Mutations in an antibody Fv modelled against a bacterial DUF2283 domain-containing protein

The starting design is an Fv with a heavy chain (HC) and a light chain (LC), lying along a strand-rich face of a bacterial DUF2283 domain-containing protein. All structures and binding outcomes are computed rather than measured.

Target: MKVHFDEKLDALYFHLDDSKIVESEEIQPGIIFDFNDQNQVVGIEIIQVRTRIPHANFKKIELEVS

Starting design: VH: QVQLVESGGGLVQPGGSLRLSCAASGFTFSKKLMSWVRQAPGKGLEWVSAISGRSGAPYYADSVKGRFTISRDNSKNTLYLQMNSLRAEDTAVYYCARSLILSLLSQDFDVWGQGTLVTVSS VL: QSALTQPASVSGSPGQSITISCTGTSSNIGAGDFVSWYQQHPGKAPKLMIYGVNDRPSGVSNRFSGSKSGNTASLTISGLQAGDEADYYCSSGTLGGPLAVFGTGTKVEIK

Backbone model:
């Protein structure tokens, strides 16, 4: 899984799988799913991130694996 | 059956204004990121502006920022481009385009309209 | 503002294969696998031929294929046919920049 934040576009991208994306849909305001041909989510995009999380520090991300 | 139809092009003087419309049909318009892409006569393609589906987040090329305003009316399945302070270099065919994949690193335009001509001339 | 660099023209004979190059930077083509190719016949809107470097939309012939190495993407047209005569544009997104940047365009000619 790859996580990418573009500060200028204020957008966060989660790459979940490498299978071919055939369609993207904004399922809720500012939340976009990328689908493969089996209707599985292979990517997630969040836009206008600072509006949602106004004090978040995306230069410091903590990953916890239990 | 998926269709985009642009309108509103014409002749306008430098400094003038023009509003383009794009009527969409055959898909769920509110779920898709939409763009304007232009092509000056005899030249290549240039991305102008985009707007997200439900949130309506706008994005602009530097060449048009502050002069152009993209908007959408999801109840009418219509995309708009308000163009102000027009210049000769804005002369182009303006295409409405739909993104297949919404990645802010790439816009894969799978559906295009036939374009509407904007001519900015004295 | 910077266009991706393509040759002005490429020519080939019917049945041959040709390759069109598209060179950008590490901030666009080199940033990810989000390269697209468009075909445009005179007076017509562009048509998406390739996305995601080498994925074809439904209805696009498998004679069209793409690849990428570093900051250079390529479109290959095999079995060249008269209907392939057109202008071809590559495109990519940009890190922290415009959502799409297009190439300078390549005219494909059948001799």
């Amino acid at each position: 899984m790859k996580v990418h934040f573009d500060e200028k576009l204020d957008a966060l991208y989660f790459h979940l799988d490498d299978s071919k994306i055939v369609e993207s849909e904004e399922i809720q305001p500012g939340i976009i799913f990328d689908f493969n041909d089996q209707n599985q989510v292979v990517g997630i995009e969040i836009i206008q991130v600072r509006t949602r999380i106004p004090h978040a520090n995306f230069k410091k991300i903590e990953l916890e694996v239990s | 059956q998926v269709q985009l139809v642009e309108s509103g092009g014409g002749l306008v003087q430098p400094g003038g204004s023009l509003r383009l419309s794009c009527a969409a049909s055959g898909f769920t318009f509110s779920k898709k990121l939409m763009s304007w892409v232009r092509q000056a006569p005899g030249k290549g393609l240039e991305w102008v502006s985009a707007i997200s589906g439900r949130s309506g987040a706008p994005y602009y090329a530097d060449s048009v920022k502050g002069r152009f305003t993209i908007s959408r009316d999801n109840s009418k399945n219509t995309l708009y481009l308000q163009m102000n302070s027009l210049r000769a270099e804005d002369t182009a065919v303006y295409y409405c385009a739909r993104s297949l994949i919404l990645s802010l690193l790439s816009q894969d335009f799978d559906v295009w309209g036939q374009g509407t001509l904007v001519t900015v001339s004295s | 503002q910077s266009a991706l660099t393509q040759p002005a023209s490429v020519s080939g004979s019917p049945g041959q294969s040709i390759t069109i190059s598209c060179t950008g930077t590490s901030s666009n083509i080199g940033a990810g696998d989000f390269v697209s190719w468009y075909q445009q016949h005179p007076g017509k809107a562009p048509k998406l031929m390739i996305y995601g470097v080498n994925d074809r939309p439904s209805g696009v012939s498998n004679r069209f294929s793409g690849s990428k190495s570093g900051n250079t993407a390529s479109l290959t047209i095999s079995g060249l046919q008269a209907g392939d005569e057109a202008d071809y544009y590559c495109s990519s997104g940009t890190l922290g920049g415009p959502l799409a940047v297009f190439g300078t365009g390549t005219k494909v000619e059948i001799k």

Numbering is sequential along each chain, and residues without an HC or LC prefix are the target's. All three HC CDRs hydrogen-bond to the Ser24–Glu26 stretch, while CDR-H3 also covers Leu9, Ile21, Val22, Ile32 and Ile47. The LC meets Asp6–Leu9 and Lys20–Ile21. Each trial is compared with the running best.

Trial 1. Predicted binding with HC Tyr59→Trp, LC Tyr51→Lys and LC Arg56→Gln holds. The larger CDR-H2 ring reaches Ile47 as well as Leu9, but both LC positions lose contact with Lys20. These effects may cancel, and the starting design stays.

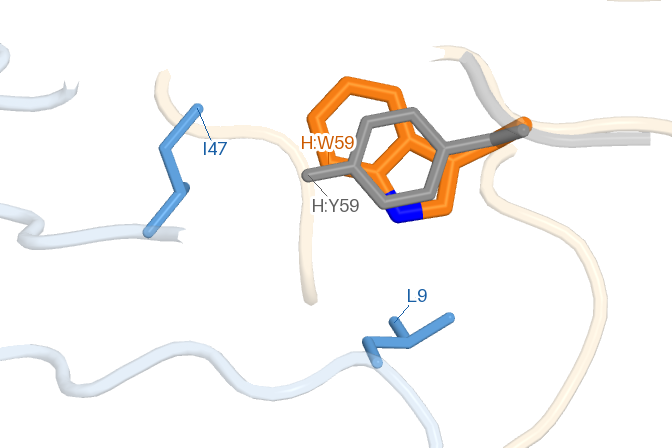
HC Tyr59→Trp near Leu9 and Ile47, with the old side chain gray, the new one orange and target residues blue. These views use one predicted model apiece and draw its polar contacts as dashes; the text follows the consensus of the predictions, so the two can differ.

Trial 2. Provided HC Arg54→Ile, HC Ser55→Ala and LC Tyr51→Phe are present, the binder's hold is predicted to tighten. Both CDR-H2 positions give up side-chain hydrogen bonds to Glu26 but keep their backbone bonds and packing around Pro29, which suits nonpolar groups. Framework LC Phe51 exchanges Lys20 and Ile21 for Val22. No single mutation can be credited, and all three are carried forward.

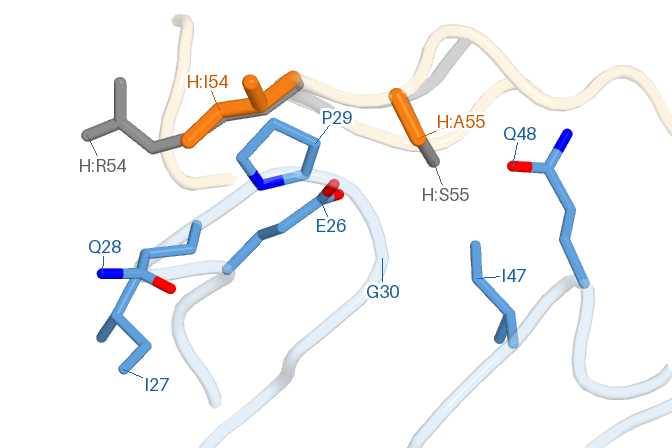
HC Arg54→Ile and Ser55→Ala beside Glu26, Gln28 and Pro29.

Trial 3. The computed consequence of HC Ser103→Lys is strengthened binding. Serine only grazes Glu45, whereas lysine's long aliphatic stem lies against Ile21. Its CDR-H3 neighbours gain contacts with Ser24, Glu45 and Leu9, suggesting a better-seated loop. The mutation is kept.

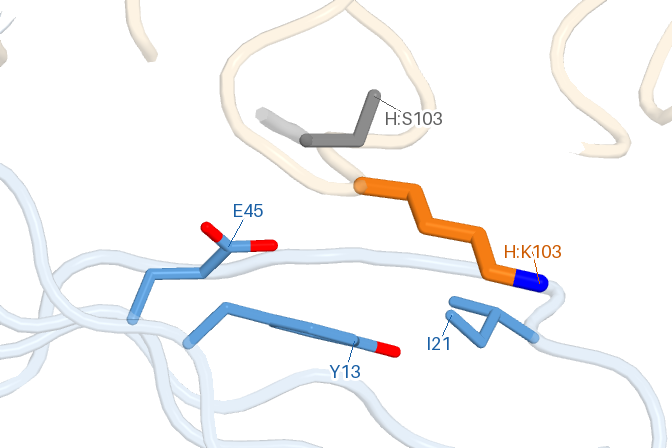
HC Ser103→Lys with Tyr13, Ile21 and Glu45.

Trial 4. Swapping in HC Ile101→Thr and HC Leu104→Lys is expected to give a stronger binder. Threonine retains Ile21 and Val22 but loses Glu23. Lysine, like leucine, rests on His4 and Tyr13 with its backbone bonded to Glu45. New contacts from LC Phe51 to Val22 and LC Asn54 to Lys20 may help, as the mutated sites explain little. Both mutations are kept.

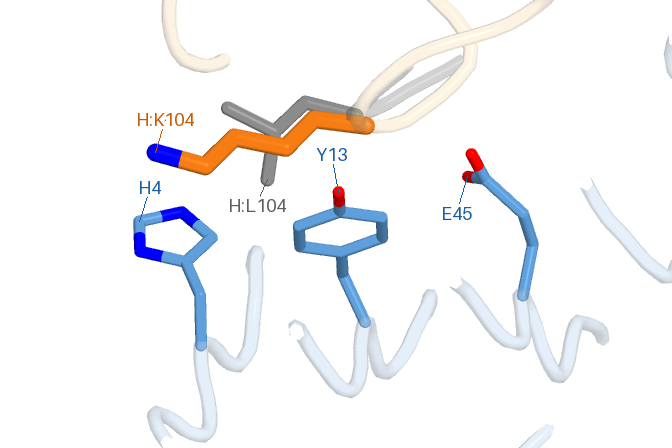
HC Leu104→Lys with His4, Tyr13 and Glu45.

Trial 5. Modelled binding with HC Tyr59→Thr, LC Gly96→Asn and LC Leu99→Thr worsens sharply. HC Thr59 still meets Leu9, but in CDR-L3, LC Thr99 no longer does, and LC Asn96 lacks glycine's backbone bond to Asp6. Loss of these LC anchors is a plausible cause, and the set is dropped.

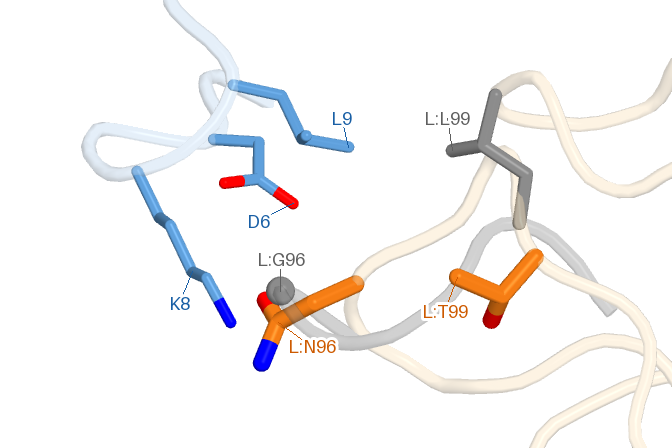
LC Gly96→Asn and Leu99→Thr near Asp6, Lys8 and Leu9.

Trial 6. With HC Tyr59→Leu and LC Leu99→Asp present, the predicted hold loosens. Both original residues lean on Leu9, whereas the new leucine only brushes it and aspartate leaves the target. A carboxylate is a poor partner for this nonpolar spot. Neither mutation is kept.

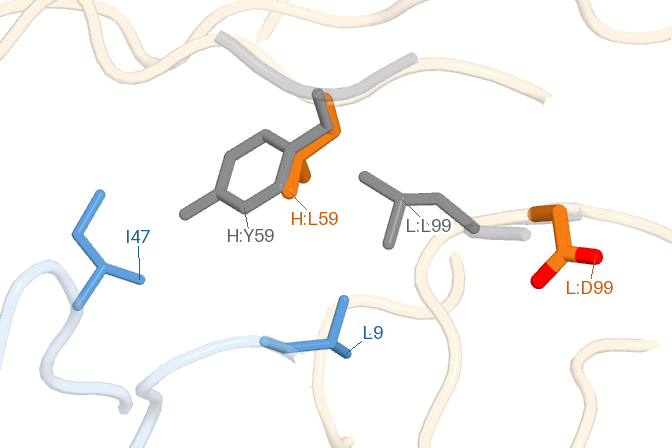
HC Tyr59→Leu and LC Leu99→Asp near Leu9 and Ile47.

Trial 7. The expected consequence of HC Ile54→Leu, HC Leu100→Lys and HC Lys104→Leu is preserved binding. HC Leu54 repeats isoleucine's contacts, HC Lys100 adds a Glu23 salt bridge and a bond to the Val22 backbone, and HC Leu104 adds Asp6 and Ala11, which HC Leu105 loses. The extra contacts bring no clear benefit, so the running best stands.

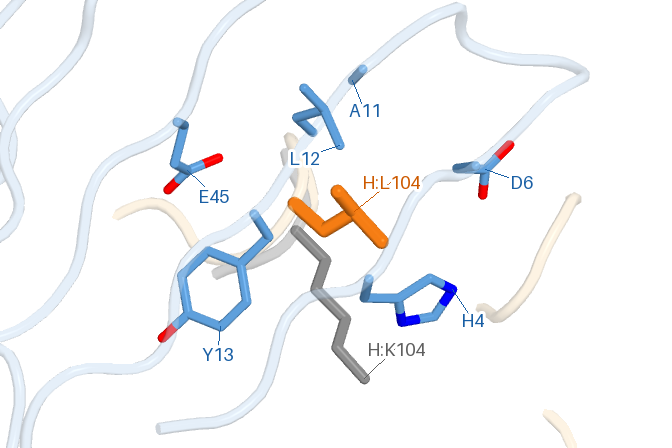
HC Lys104→Leu among His4, Asp6, Ala11 and Tyr13.

Trial 8. Swapping in HC Gly53→Asp and HC Leu102→Glu gives a far weaker predicted binder. No reliable pose emerges. The original glycine bonds to Glu26 through its backbone, and the leucine packs against Ser24 and Ile32. Two new carboxylates probably clash with this acidic face, and both are discarded.

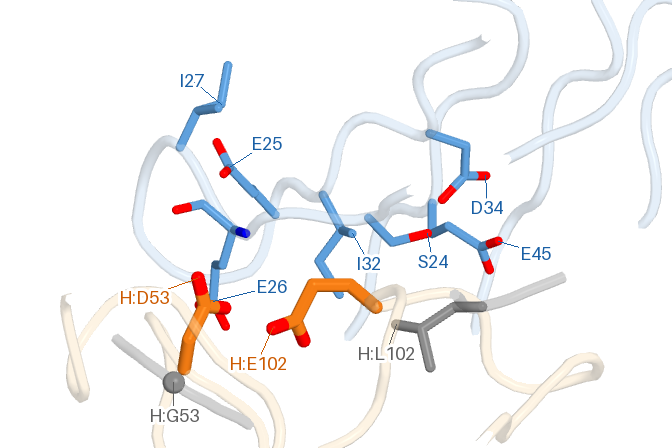
HC Leu102→Glu and Gly53→Asp, laid onto the earlier pose, near Ser24, Glu26, Ile32 and Glu45.

Trial 9. Computed binding with HC Lys31→Tyr holds. This CDR-H1 position loses its salt bridge to Glu25 but keeps its packing there and its backbone pairing with Glu26. The charge therefore seems dispensable, although lysine stays.

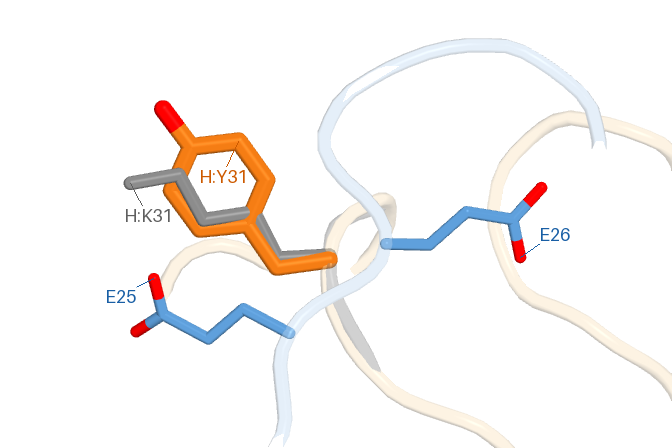
HC Lys31→Tyr beside Glu25 and Glu26.

Trial 10. Provided HC Leu105→Met is present, the modelled hold stays about the same. Methionine loses Ala11 but retains Leu9, Ile47 and the backbone bond to Glu45. Either hydrophobic chain appears to suit this patch, and leucine remains.

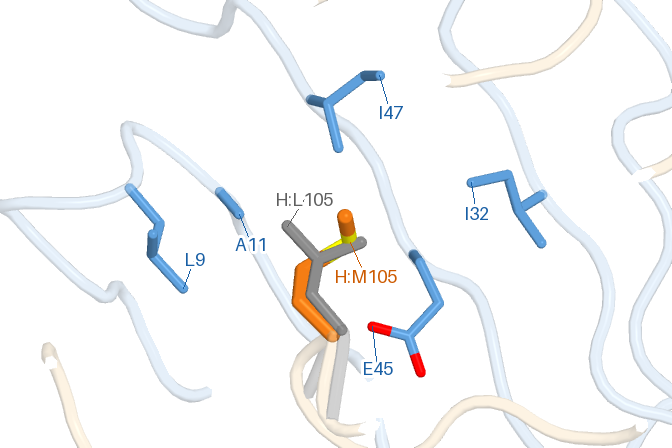
HC Leu105→Met with Leu9, Ala11, Glu45 and Ile47.

Trial 11. The predicted consequence of HC Gly53→Asn and HC Ala55→Leu is greatly weakened binding. The model cannot place the variant with confidence. Both small original residues offer backbone bonds to Glu26, so added bulk may crowd the turn. Neither is kept.

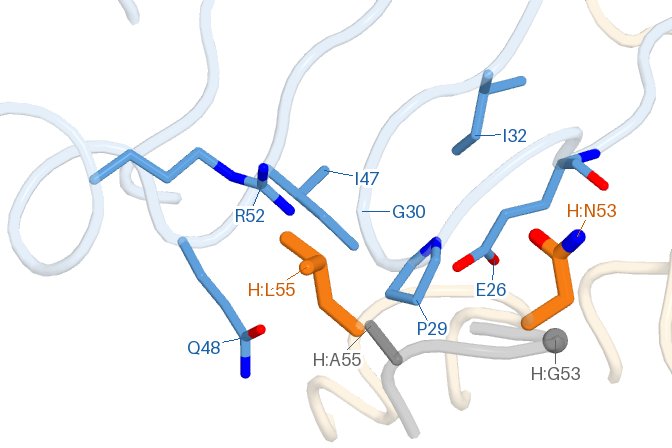
HC Ala55→Leu and Gly53→Asn, laid onto the earlier pose, near Glu26, Pro29 and Ile47.

Trial 12. Swapping in HC Gln107→Ile is predicted to yield a stronger binder. Neither residue touches the target consistently. Nearby, HC Thr101 gains Glu23 and HC Leu102 gains Glu45, while HC Leu105 loses its Glu45 bond. The benefit may be indirect, through the shape of CDR-H3, and the mutation is carried forward.

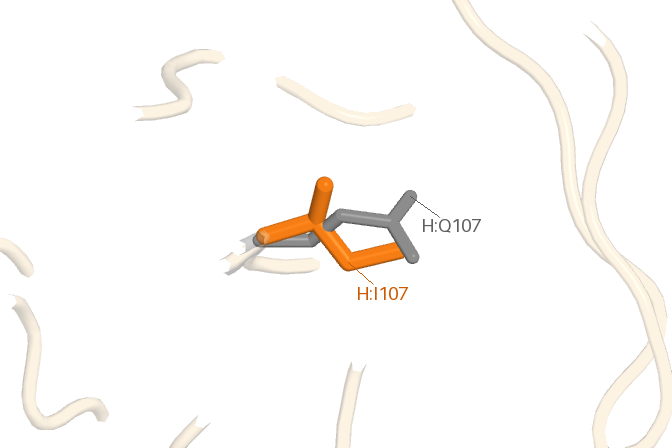
HC Gln107→Ile, with no target residue close enough to draw.

Trial 13. Expected binding with HC Thr101→Pro worsens greatly. Contact shifts from Ile21, Val22 and Glu23 to Ser24, and the flanking HC Leu100 and HC Leu102 lose their backbone bonds to Ser24. Proline's rigid ring probably distorts the loop, outweighing new contacts elsewhere. Threonine stays.

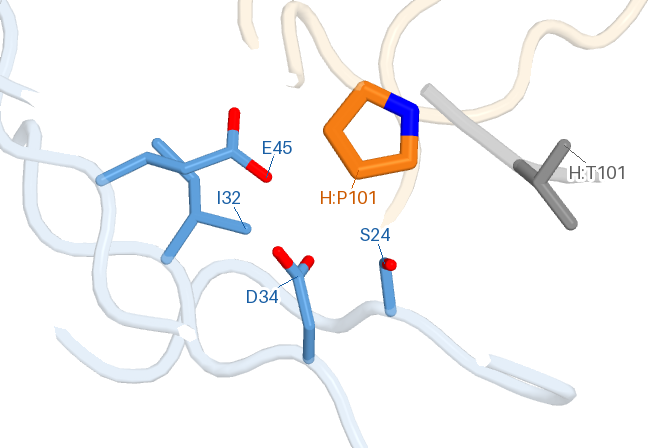
HC Thr101→Pro, with the old binder laid onto the new pose, near Ser24, Ile32, Asp34 and Glu45.

Trial 14. With LC Asp55→Glu, LC Leu95→Ile and LC Gly96→Arg present, the computed hold loosens markedly. In CDR-L2, glutamate still touches Lys20 but lacks aspartate's salt bridge. LC position 95 remains marginal, and the backbone bond from LC position 96 moves from Asp6 to Lys8. Either lost bond could matter, and the set is dropped.

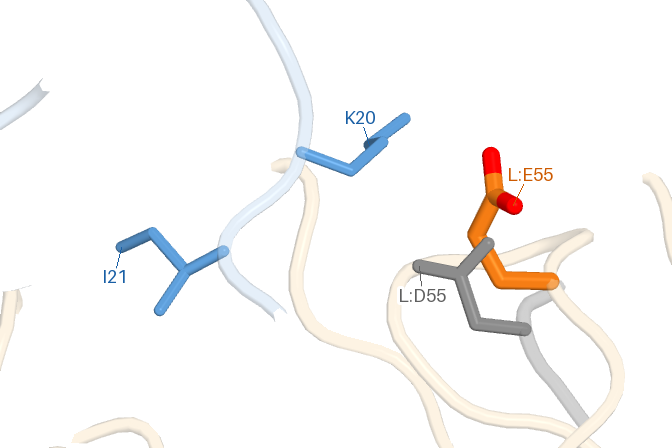
LC Asp55→Glu beside Lys20 and Ile21.

Trial 15. The modelled consequence of HC Ile54→Val is preserved binding. Valine keeps the Glu26 backbone bond and the packing against Glu26, Gln28 and Pro29, so the extra carbon seems unimportant. Isoleucine remains.

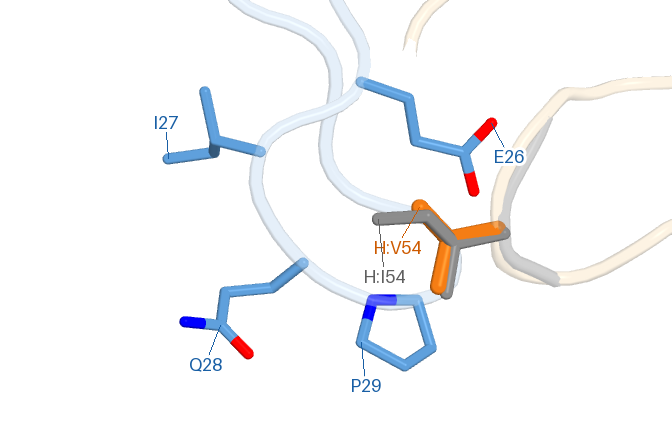
HC Ile54→Val against Glu26, Gln28 and Pro29.

Trial 16. Swapping in HC Lys31→Met, LC Phe51→Arg and LC Leu99→Lys is expected to leave a much weaker binder. The variant has no dependable pose. Since HC position 31 tolerates tyrosine, suspicion falls more on the new LC charges, one replacing a Leu9 contact and the other lying near Ile21 and Val22. None is kept.

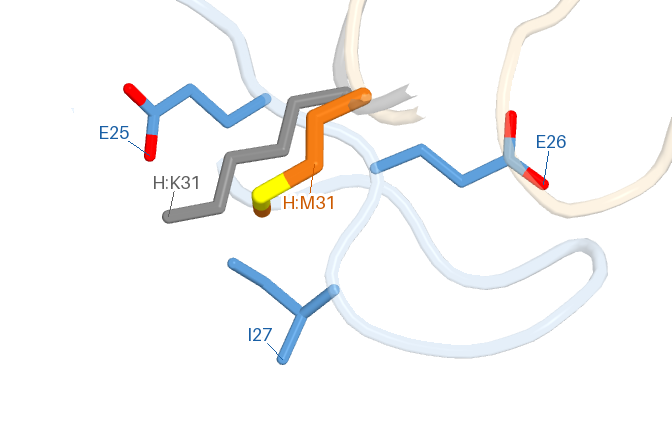
HC Lys31→Met, laid onto the earlier pose, near Glu25, Glu26 and Ile27.

The best design overall comes from trial 12 and is predicted, with a confidently modelled interface, to bind far better than the start. It carries HC Arg54→Ile, Ser55→Ala, Ile101→Thr, Ser103→Lys, Leu104→Lys and Gln107→Ile, plus LC Tyr51→Phe.

Final design: VH: QVQLVESGGGLVQPGGSLRLSCAASGFTFSKKLMSWVRQAPGKGLEWVSAISGIAGAPYYADSVKGRFTISRDNSKNTLYLQMNSLRAEDTAVYYCARSLTLKKLSIDFDVWGQGTLVTVSS VL: QSALTQPASVSGSPGQSITISCTGTSSNIGAGDFVSWYQQHPGKAPKLMIFGVNDRPSGVSNRFSGSKSGNTASLTISGLQAGDEADYYCSSGTLGGPLAVFGTGTKVEIK

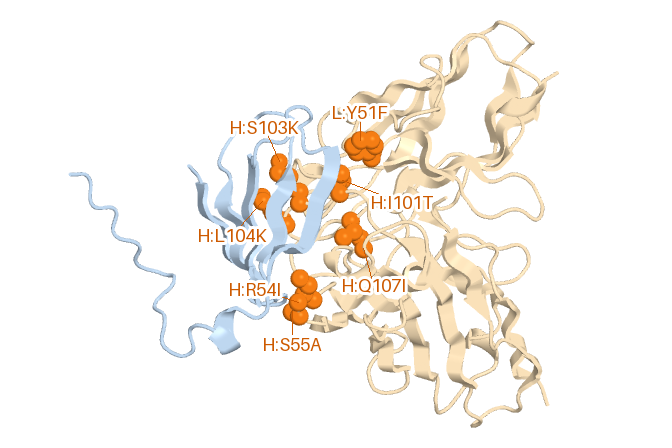
The final complex, with the target pale blue, the binder pale orange and side chains differing from the start as orange spheres.

The predictions favor a binder whose backbone bonds to Ser24 through HC Leu100 and HC Leu102, and to Glu26 through HC positions 31 and 53–55. CDR-H2 appears to want glycine at 53, an aliphatic residue at 54 and a small one at 55. In CDR-H3, leucine at 102 covers Ile32, lysine at 103 reaches Ile21, lysine or leucine at 104 rests on His4 and Tyr13, and leucine or methionine at 105 covers Leu9 and Ile47. Isoleucine at HC position 107 seems to help from outside the interface.

At the edges, the models favor an aromatic at HC position 59 and LC Leu99 around Leu9, LC Gly96 against Asp6, and LC Asp55 opposite Lys20. They disfavor proline at HC position 101 and, on evidence from combined mutations, acidic groups near the target's glutamates, bulk in the CDR-H2 turn and polar replacements for LC Leu99.